Student: Which surface of the target, a Dabb family protein from Eubacteriales, does this antibody Fv cover?

The target is: MIRHIVAWAHQKGFSAEENQHNAQKVKETLEALKGQIEGVVELEVLIDPLDTSDKSVMLISLFASQAALAAYQVHPAHLEAAGFVKSVMEERICLDFDLG

The starting heavy and light chains are: VH: QVQLQESGPGLVKPSETLSLTCAVSGHSISSDHWSGWIRQPPGRGLEWIGSIYGGGRAKTNPSLKSRATISVDTSKNQFSLKLNSVTAADTAVYYCARSGESILNWPYWGQGTLVTVSS VL: DIQLTQSPSFLSASVGDRVTIICRASQGVREFFAWYQQKPGKAPKLLIYAALLLESGVPSRFSGSGSGTEFTLTISSLQPEDFATYYCQQSYSNVDTFGQGTKVEIK

The predicted pose of the binder on its target:
């Protein structure tokens, strides 16, 4: 199984209220992909970081295989969601681990 | 069918503002798509100027950010570029573009308009 | 900024040849990568998106491959209409960048 983790910071220039709204939309948009894309075992987006967090929004997901992750990344629904996320988030990091 | 058409003056004097408009048909400008401006100096490669998502947030190339402004007019289904304080180095063919099914790239382009910066 | 470097900058080939163009990114861009064809006097045309997916209406002799920092555009059997300049593009970062271009000339 493949653990896929992505984290972002809010783009500069949004108010705190806008950041909260944007984070909620990111969560809704990305979590909907589980129902649209096969091979997604788990997908959750966390949007309320503690003060000790370096990033503000995190996707934590689980895929059945490397092939399932690869298909997810190029799926039209994911590409559309990624474009929206790019409009409100920045400083993307990604961690991919094979859990065996 | 998505179609894009650039319009604006083909000649701009140094130090003035280059102003272009892209008319969009087949998509709503406020849809969940990116609209962009890309330019190409004569005989040279492509340079991204900036992009705007739906009707709202613009990003511009840091090399141009103090001079470039991208805006949207939803009532006319158009988006625009203003580039301040132009020099001869800003002479180029200017293209507008729209994202498509994959909104991280440019399947739809206008035909391009040459803007010459000259006295 | 993520720099994209294409190789070769120019190539000359015969109709029917297999043509390969390489684009190297200064850092990983994952699947946020595309290839364009541009003919003289025309706007660029999207060929490949998401590194490997063929845009609708593009001939199947075009294919994309690669990941991370190295990407390849392949034309399996060069045709006379493939005379053009080819550009790679990344959209991973907040600053979109293009490669410098590869001009393909038909012998």
């Amino acid at each position: 199984m493949i653990r896929h983790i992505v984290a972002w910071a809010h783009q500069k220039g949004f108010s705190a209220e806008e950041n909260q709204h944007n984070a909620q939309k990111v969560k809704e948009t990305l979590e909907a992909l589980k129902g649209q894309i096969e091979g997604v075992v788990e997908l959750e987006v966390l949007i309320d970081p503690l003060d000790t967090s370096d990033k503000s929004v995190m996707l934590i997901s689980l895929f059945a295989s490397q092939a399932a992750l690869a298909a997810y990344q190029v799926h039209p629904a994911h590409l559309e969601a990624a474009g929206f996320v790019k409009s409100v988030m920045e400083e993307r990091i990604c961690l991919d681990f094979d859990l065996g | 069918q998505v179609q894009l058409q650039e319009s604006g003056p083909g000649l701009v004097k140094p130090s003035e503002t280059l102003s272009l408009t892209c008319a969009v048909s087949g998509h709503s400008i406020s849809s969940d798509h990116w609209s962009g401006w890309i330019r190409q100096p004569p005989g040279r490669g492509l340079e991204w100027i900036g992009s705007i998502y739906g009707g709202g947030r613009a990003k511009t190339n840091p090399s141009l950010k103090s001079r470039a402004t991208i805006s949207v007019d939803t009532s006319k289904n158009q988006f625009s570029l203003k580039l301040n304080s132009v020099t001869a180095a800003d002479t180029a063919v200017y293209y507008c573009a729209r994202s498509g099914e994959s909104i991280l790239n440019w399947p739809y382009w206008g035909q391009g308009t040459l803007v010459t910066v000259s006295s | 900024d993520i720099q994209l470097t294409q190789s070769p900058s120019f190539l000359s080939a015969s109709v029917g040849d297999r043509v390969t163009i390489i684009c190297r990114a200064s850092q990983g861009v994952r699947e946020f990568f595309a290839w364009y064809q541009q003919k003289p006097g025309k706007a660029p045309k999207l060929l490949i998106y998401a590194a490997l997916l063929l845009e609708s209406g593009v001939p199947s002799r075009f294919s994309g491959s690669g990941s991370g920092t190295e990407f390849t555009l392949t034309i399996s059997s060069l045709q006379p209409e493939d005379f053009a300049t080819y550009y790679c593009q990344q959209s991973y970062s907040n600053v979109d960048t293009f490669g410098q271009g590869t001009k393909v000339e038909i012998k």

Tutor: Mainly a helical stretch from Gln73 to Ser87, with neighboring loops and a strand. Numbering runs sequentially along each chain. All structures and effects here come from calculation, and none from experiment.

Student: What comes of heavy arginine 57 to valine with light asparagine 94 to glycine?

Tutor: Predicted affinity decreases sharply. Heavy Arg57, in CDR-H2, hydrogen-bonds to the target's Lys12 backbone and lies against Phe14, while light Asn94, in CDR-L3, only grazes the target. Valine cannot offer that bond, but the variant has no reliable pose, so either substitution could be responsible.

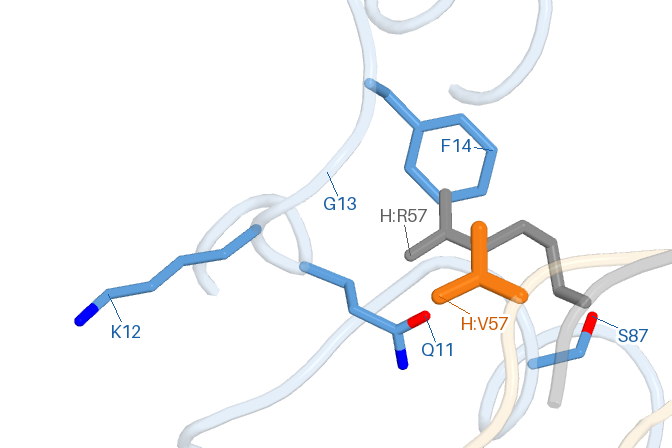
Heavy arginine 57 to valine near target Lys12 and Phe14, with the old side chain gray, the new orange and the target blue. These views use one predicted model apiece and draw its polar contacts as dashes; only those that persist from model to model count as bonds in the text.

Student: And light asparagine 94 to proline?

Tutor: Predicted affinity is essentially unchanged, so the incumbent stays. Proline makes no lasting contact and the pose moves. Heavy Trp34 trades its hydrogen bond to the target's Gly83 for one to Ser87, and heavy Asp32 leaves the like-charged Glu80 for His21 and Lys25. Gains and losses seem to cancel.

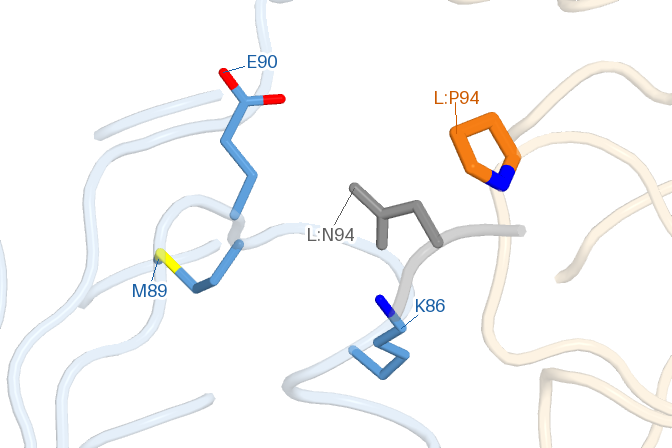
Light asparagine 94 to proline near target Lys86, Met89 and Glu90.

Student: How about heavy tyrosine 53 to glutamine, light serine 91 to threonine and light asparagine 94 to methionine?

Tutor: The calculation strongly disfavors them. Heavy Tyr53, in CDR-H2, rests on the target's Phe84 and Ser87, and the backbone of light Ser91, in CDR-L3, bonds to Lys86. Losing the ring or crowding that bond could hurt, but no dependable pose shows which.

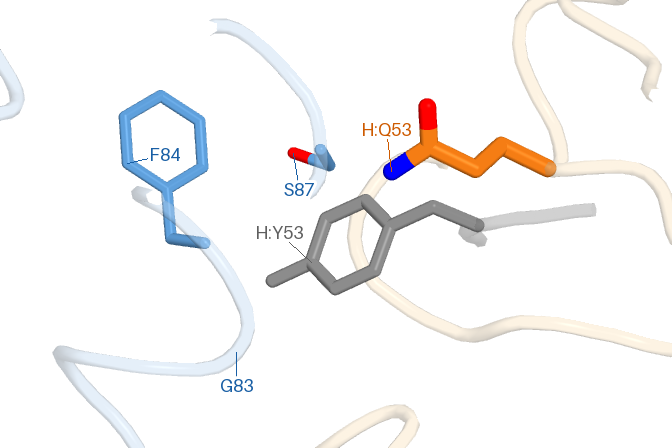
Heavy tyrosine 53 to glutamine near target Phe84 and Ser87.

Student: Suppose we combine heavy tyrosine 53 to valine, heavy leucine 104 to isoleucine and light tyrosine 92 to alanine?

Tutor: Predicted affinity falls steeply, and the placement becomes uncertain. In the incumbent, heavy Leu104 of CDR-H3 touches the target's Ala82, and light Tyr92 of CDR-L3 lies against Arg92. Removing both tyrosine rings probably sacrifices packing, though no substitution is isolated.

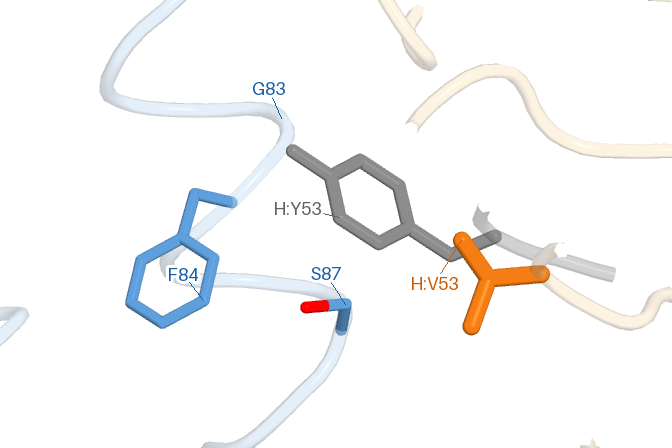
Heavy tyrosine 53 to valine near target Phe84 and Ser87.

Student: What does heavy tyrosine 53 to asparagine do alone?

Tutor: It is disfavored by the calculation. Asparagine loses steady contact with the target, the pose shifts, and heavy Trp34 lets go of Gly83 and Lys86. New contacts, including a salt bridge from heavy Asp32 to the target's Lys25, do not compensate. A short polar group apparently cannot replace the ring on Phe84.

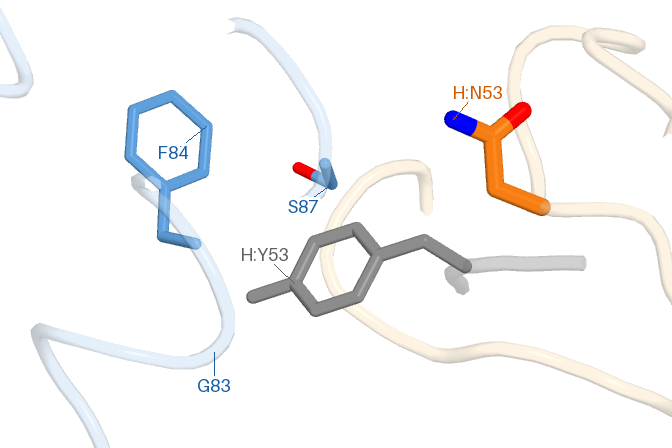
Heavy tyrosine 53 to asparagine near target Phe84 and Ser87.

Student: And heavy tryptophan 34 to histidine with heavy tyrosine 53 to histidine?

Tutor: Predicted affinity decreases greatly. Heavy Trp34, in CDR-H1, bonds to the target's Gly83 backbone and covers Lys86 and Ser87, beside heavy Tyr53. Smaller, more polar rings may cover this helix poorly, but there is no trustworthy pose to confirm it.

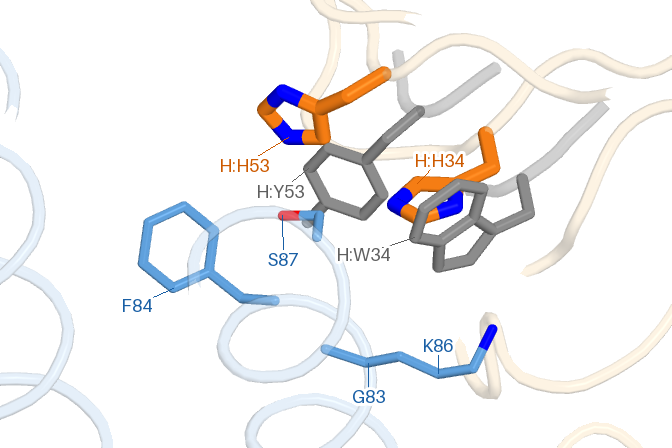
Heavy tryptophan 34 and tyrosine 53, each to histidine, near target Gly83, Phe84, Lys86 and Ser87.

Student: What about heavy leucine 104 to lysine, light tyrosine 49 to leucine and light tyrosine 92 to methionine?

Tutor: This variant is heavily disfavored by the calculation and finds no settled placement. It removes the rings of light Tyr49, a framework residue on the target's Leu79, and light Tyr92, on Arg92. It also puts a charge where leucine meets the nonpolar Ala82. Any of these could contribute.

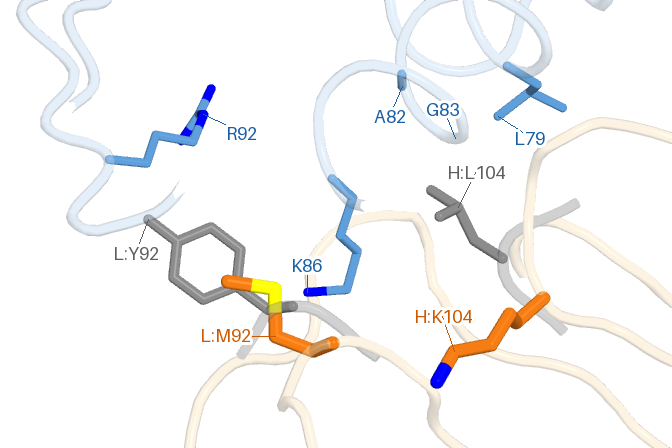
Heavy leucine 104 to lysine and light tyrosine 92 to methionine near target Ala82 and Arg92.

Student: How does heavy lysine 59 to histidine fare?

Tutor: Predicted affinity increases, and this variant becomes the incumbent. The CDR-H2 lysine bonds to the target's Lys86 backbone, whereas histidine both bonds to Gln11 and packs against it. A compact polar ring seems to suit that loop, and may also avoid placing positive charge near Lys86.

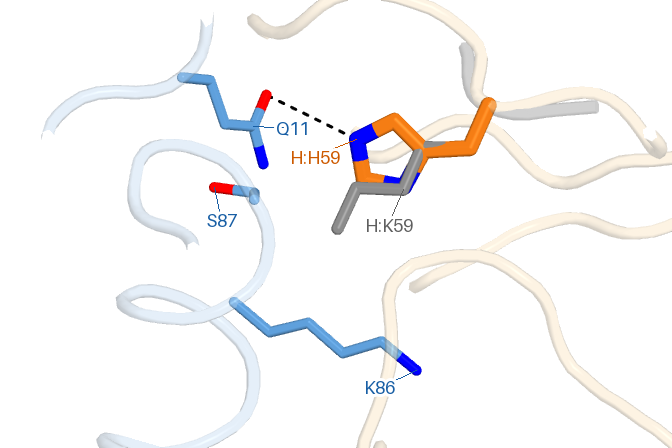
Heavy lysine 59 to histidine near target Gln11 and Lys86.

Student: Building on that, heavy tryptophan 34 to phenylalanine?

Tutor: Predicted affinity decreases. Phenylalanine packs against the target's Gly83, Lys86 and Ser87, but lacks the ring NH that bonds to the Gly83 backbone. Light Phe32 also loses touch with Ala82. Aromatic packing alone appears insufficient here.

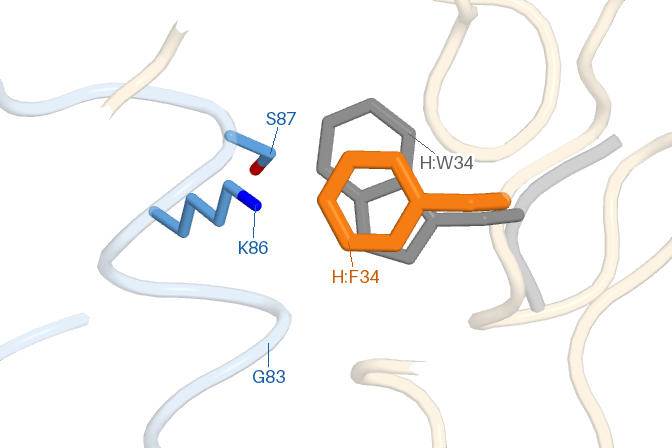
Heavy tryptophan 34 to phenylalanine near target Gly83, Lys86 and Ser87.

Student: What of heavy leucine 104 to tyrosine, light phenylalanine 32 to leucine and light asparagine 94 to tyrosine?

Tutor: The calculation disfavors them by a wide margin. Heavy 104 and light 32, in CDR-L1, both leave the target's Ala82, the former for Lys86. Light Tyr94 gains packing on Met89 and Glu90, but light Asp96 loses its salt bridge to Lys86, and light Tyr92 loses the bond it makes to the Arg92 backbone in the incumbent. Those losses probably outweigh the added packing.

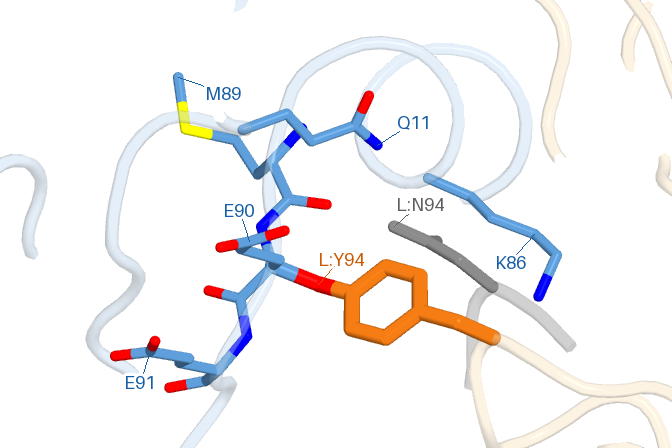
Light asparagine 94 to tyrosine near target Lys86, Met89 and Glu90.

Student: And heavy leucine 104 to phenylalanine, light alanine 50 to valine and light tyrosine 92 to arginine?

Tutor: There is a large decrease in predicted affinity, with no credible pose. Light Ala50, in CDR-L2, sits against the target's Val74 and Leu79, and heavy Leu104 against Ala82, so extra bulk may crowd either spot. The new arginine could also repel the target's Arg92.

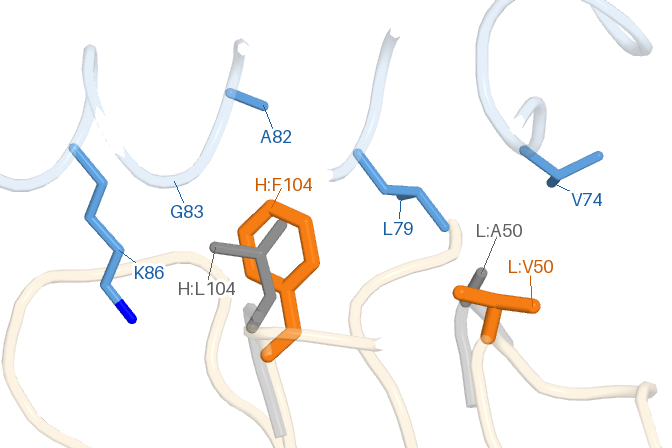
Heavy leucine 104 to phenylalanine and light alanine 50 to valine near target Val74, Leu79 and Ala82.

Student: How about heavy tyrosine 53 to arginine, heavy arginine 57 to isoleucine and light asparagine 94 to glutamine?

Tutor: Together they are disfavored by the calculation. Heavy Arg53 reaches the target's Phe14 and bonds to Asn22, abandoning Phe84 and Ser87. Heavy Ile57 keeps contact with Gly13 but loses the Lys12 bond, and light Gln94 merely brushes Glu90. The bonds from heavy Trp34 and light Tyr92 to the target backbone also vanish, which the new contacts apparently cannot repay.

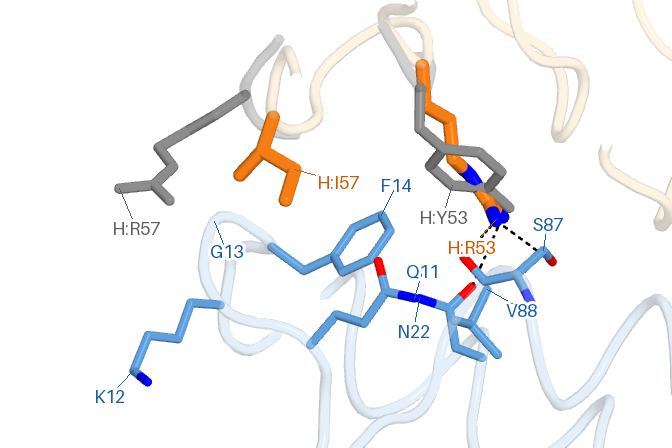
Heavy tyrosine 53 to arginine and arginine 57 to isoleucine near target Lys12, Gly13, Phe14 and Asn22, with the old binder superimposed on the new pose.

Student: What happens with heavy glycine 56 to valine, heavy glutamate 101 to proline and light arginine 30 to histidine?

Tutor: The calculation favors this variant, making it the incumbent. Light 30, in CDR-L1, stays against the target's Cys94, giving up a salt bridge to target Asp96 but escaping the like-charged Arg92. Proline removes a negative charge from CDR-H3 at the fringe of the target's Glu80. Heavy 56, in CDR-H2, has no stable contact either way. Reduced repulsion is plausible, though the credit cannot be divided.

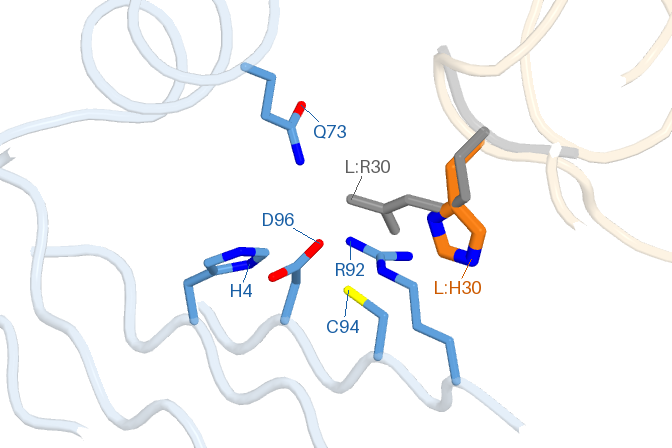
Light arginine 30 to histidine near target Arg92, Cys94 and Asp96.

Student: And light tyrosine 92 to phenylalanine?

Tutor: Predicted affinity decreases. The ring still lies against the target's Arg92, but the hydrogen bond to its backbone disappears. Since only a hydroxyl is removed, that group seems to matter.

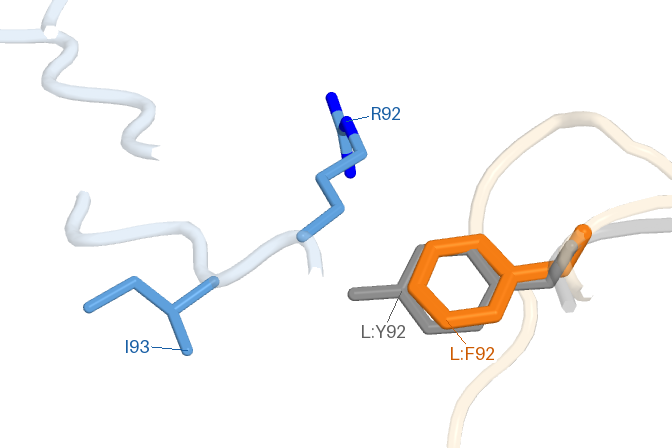
Light tyrosine 92 to phenylalanine near target Arg92 and Ile93.

Student: What about heavy serine 99 to threonine with heavy proline 107 to valine?

Tutor: Predicted affinity increases, and both are kept. Neither CDR-H3 position steadily touches the target, before or after. Yet heavy Ser102 gains packing on the target's Pro76, and heavy Leu104 on Leu79 and Ala82, while light Tyr49 leaves Leu79. The pair may act indirectly by reshaping the loop.

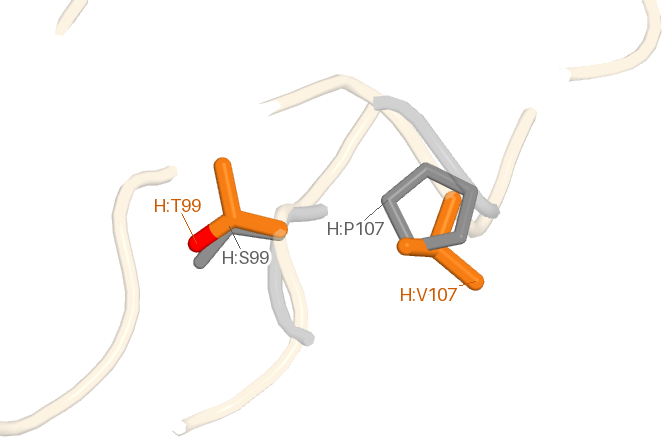
Heavy serine 99 to threonine and proline 107 to valine, with no target residue near enough to draw.

Student: Which design is best overall?

Tutor: That last variant, with heavy Val56, His59, Thr99, Pro101 and Val107 and light His30. Its interface is confidently modelled, and its predicted affinity is far above the starting design's.

Its sequences are: VH: QVQLQESGPGLVKPSETLSLTCAVSGHSISSDHWSGWIRQPPGRGLEWIGSIYGGVRAHTNPSLKSRATISVDTSKNQFSLKLNSVTAADTAVYYCARTGPSILNWVYWGQGTLVTVSS VL: DIQLTQSPSFLSASVGDRVTIICRASQGVHEFFAWYQQKPGKAPKLLIYAALLLESGVPSRFSGSGSGTEFTLTISSLQPEDFATYYCQQSYSNVDTFGQGTKVEIK

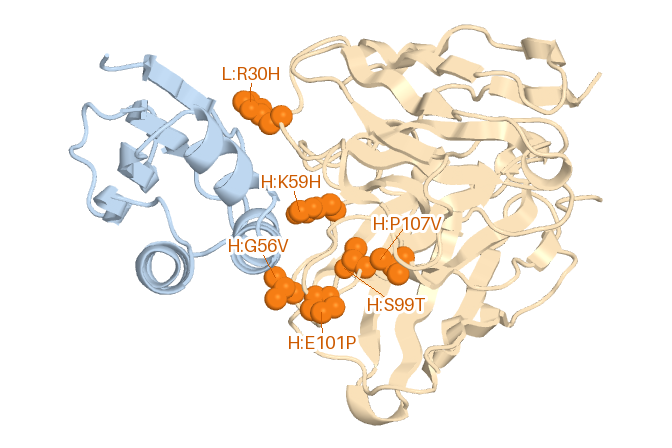
The whole final complex, with the target pale blue, the binder pale orange and side chains differing from the start as orange spheres.

Student: So what does this target want from a binder?

Tutor: The predictions favor large aromatics on the helix: heavy Trp34, with its donor for the target's Gly83, and heavy Tyr53 on Phe84 and Ser87. They favor light Tyr92, hydroxyl included, at the target's Arg92, and heavy His59 at Gln11.

Other features are retained but never tested singly. Heavy Leu104 and light Phe32, Ala50 and Leu53 supply nonpolar packing across the target's Val74, Leu79 and Ala82. Heavy Arg57 bonds to the Lys12 backbone, while light Asp96 and the backbones of light Ser91 and Ser93 hold Lys86.

The calculations argue against shrinking the key aromatics or stripping their hydrogen-bonding groups. More tentatively, they discourage extra bulk at heavy 104 and like charges facing the target's Arg92 or Glu80.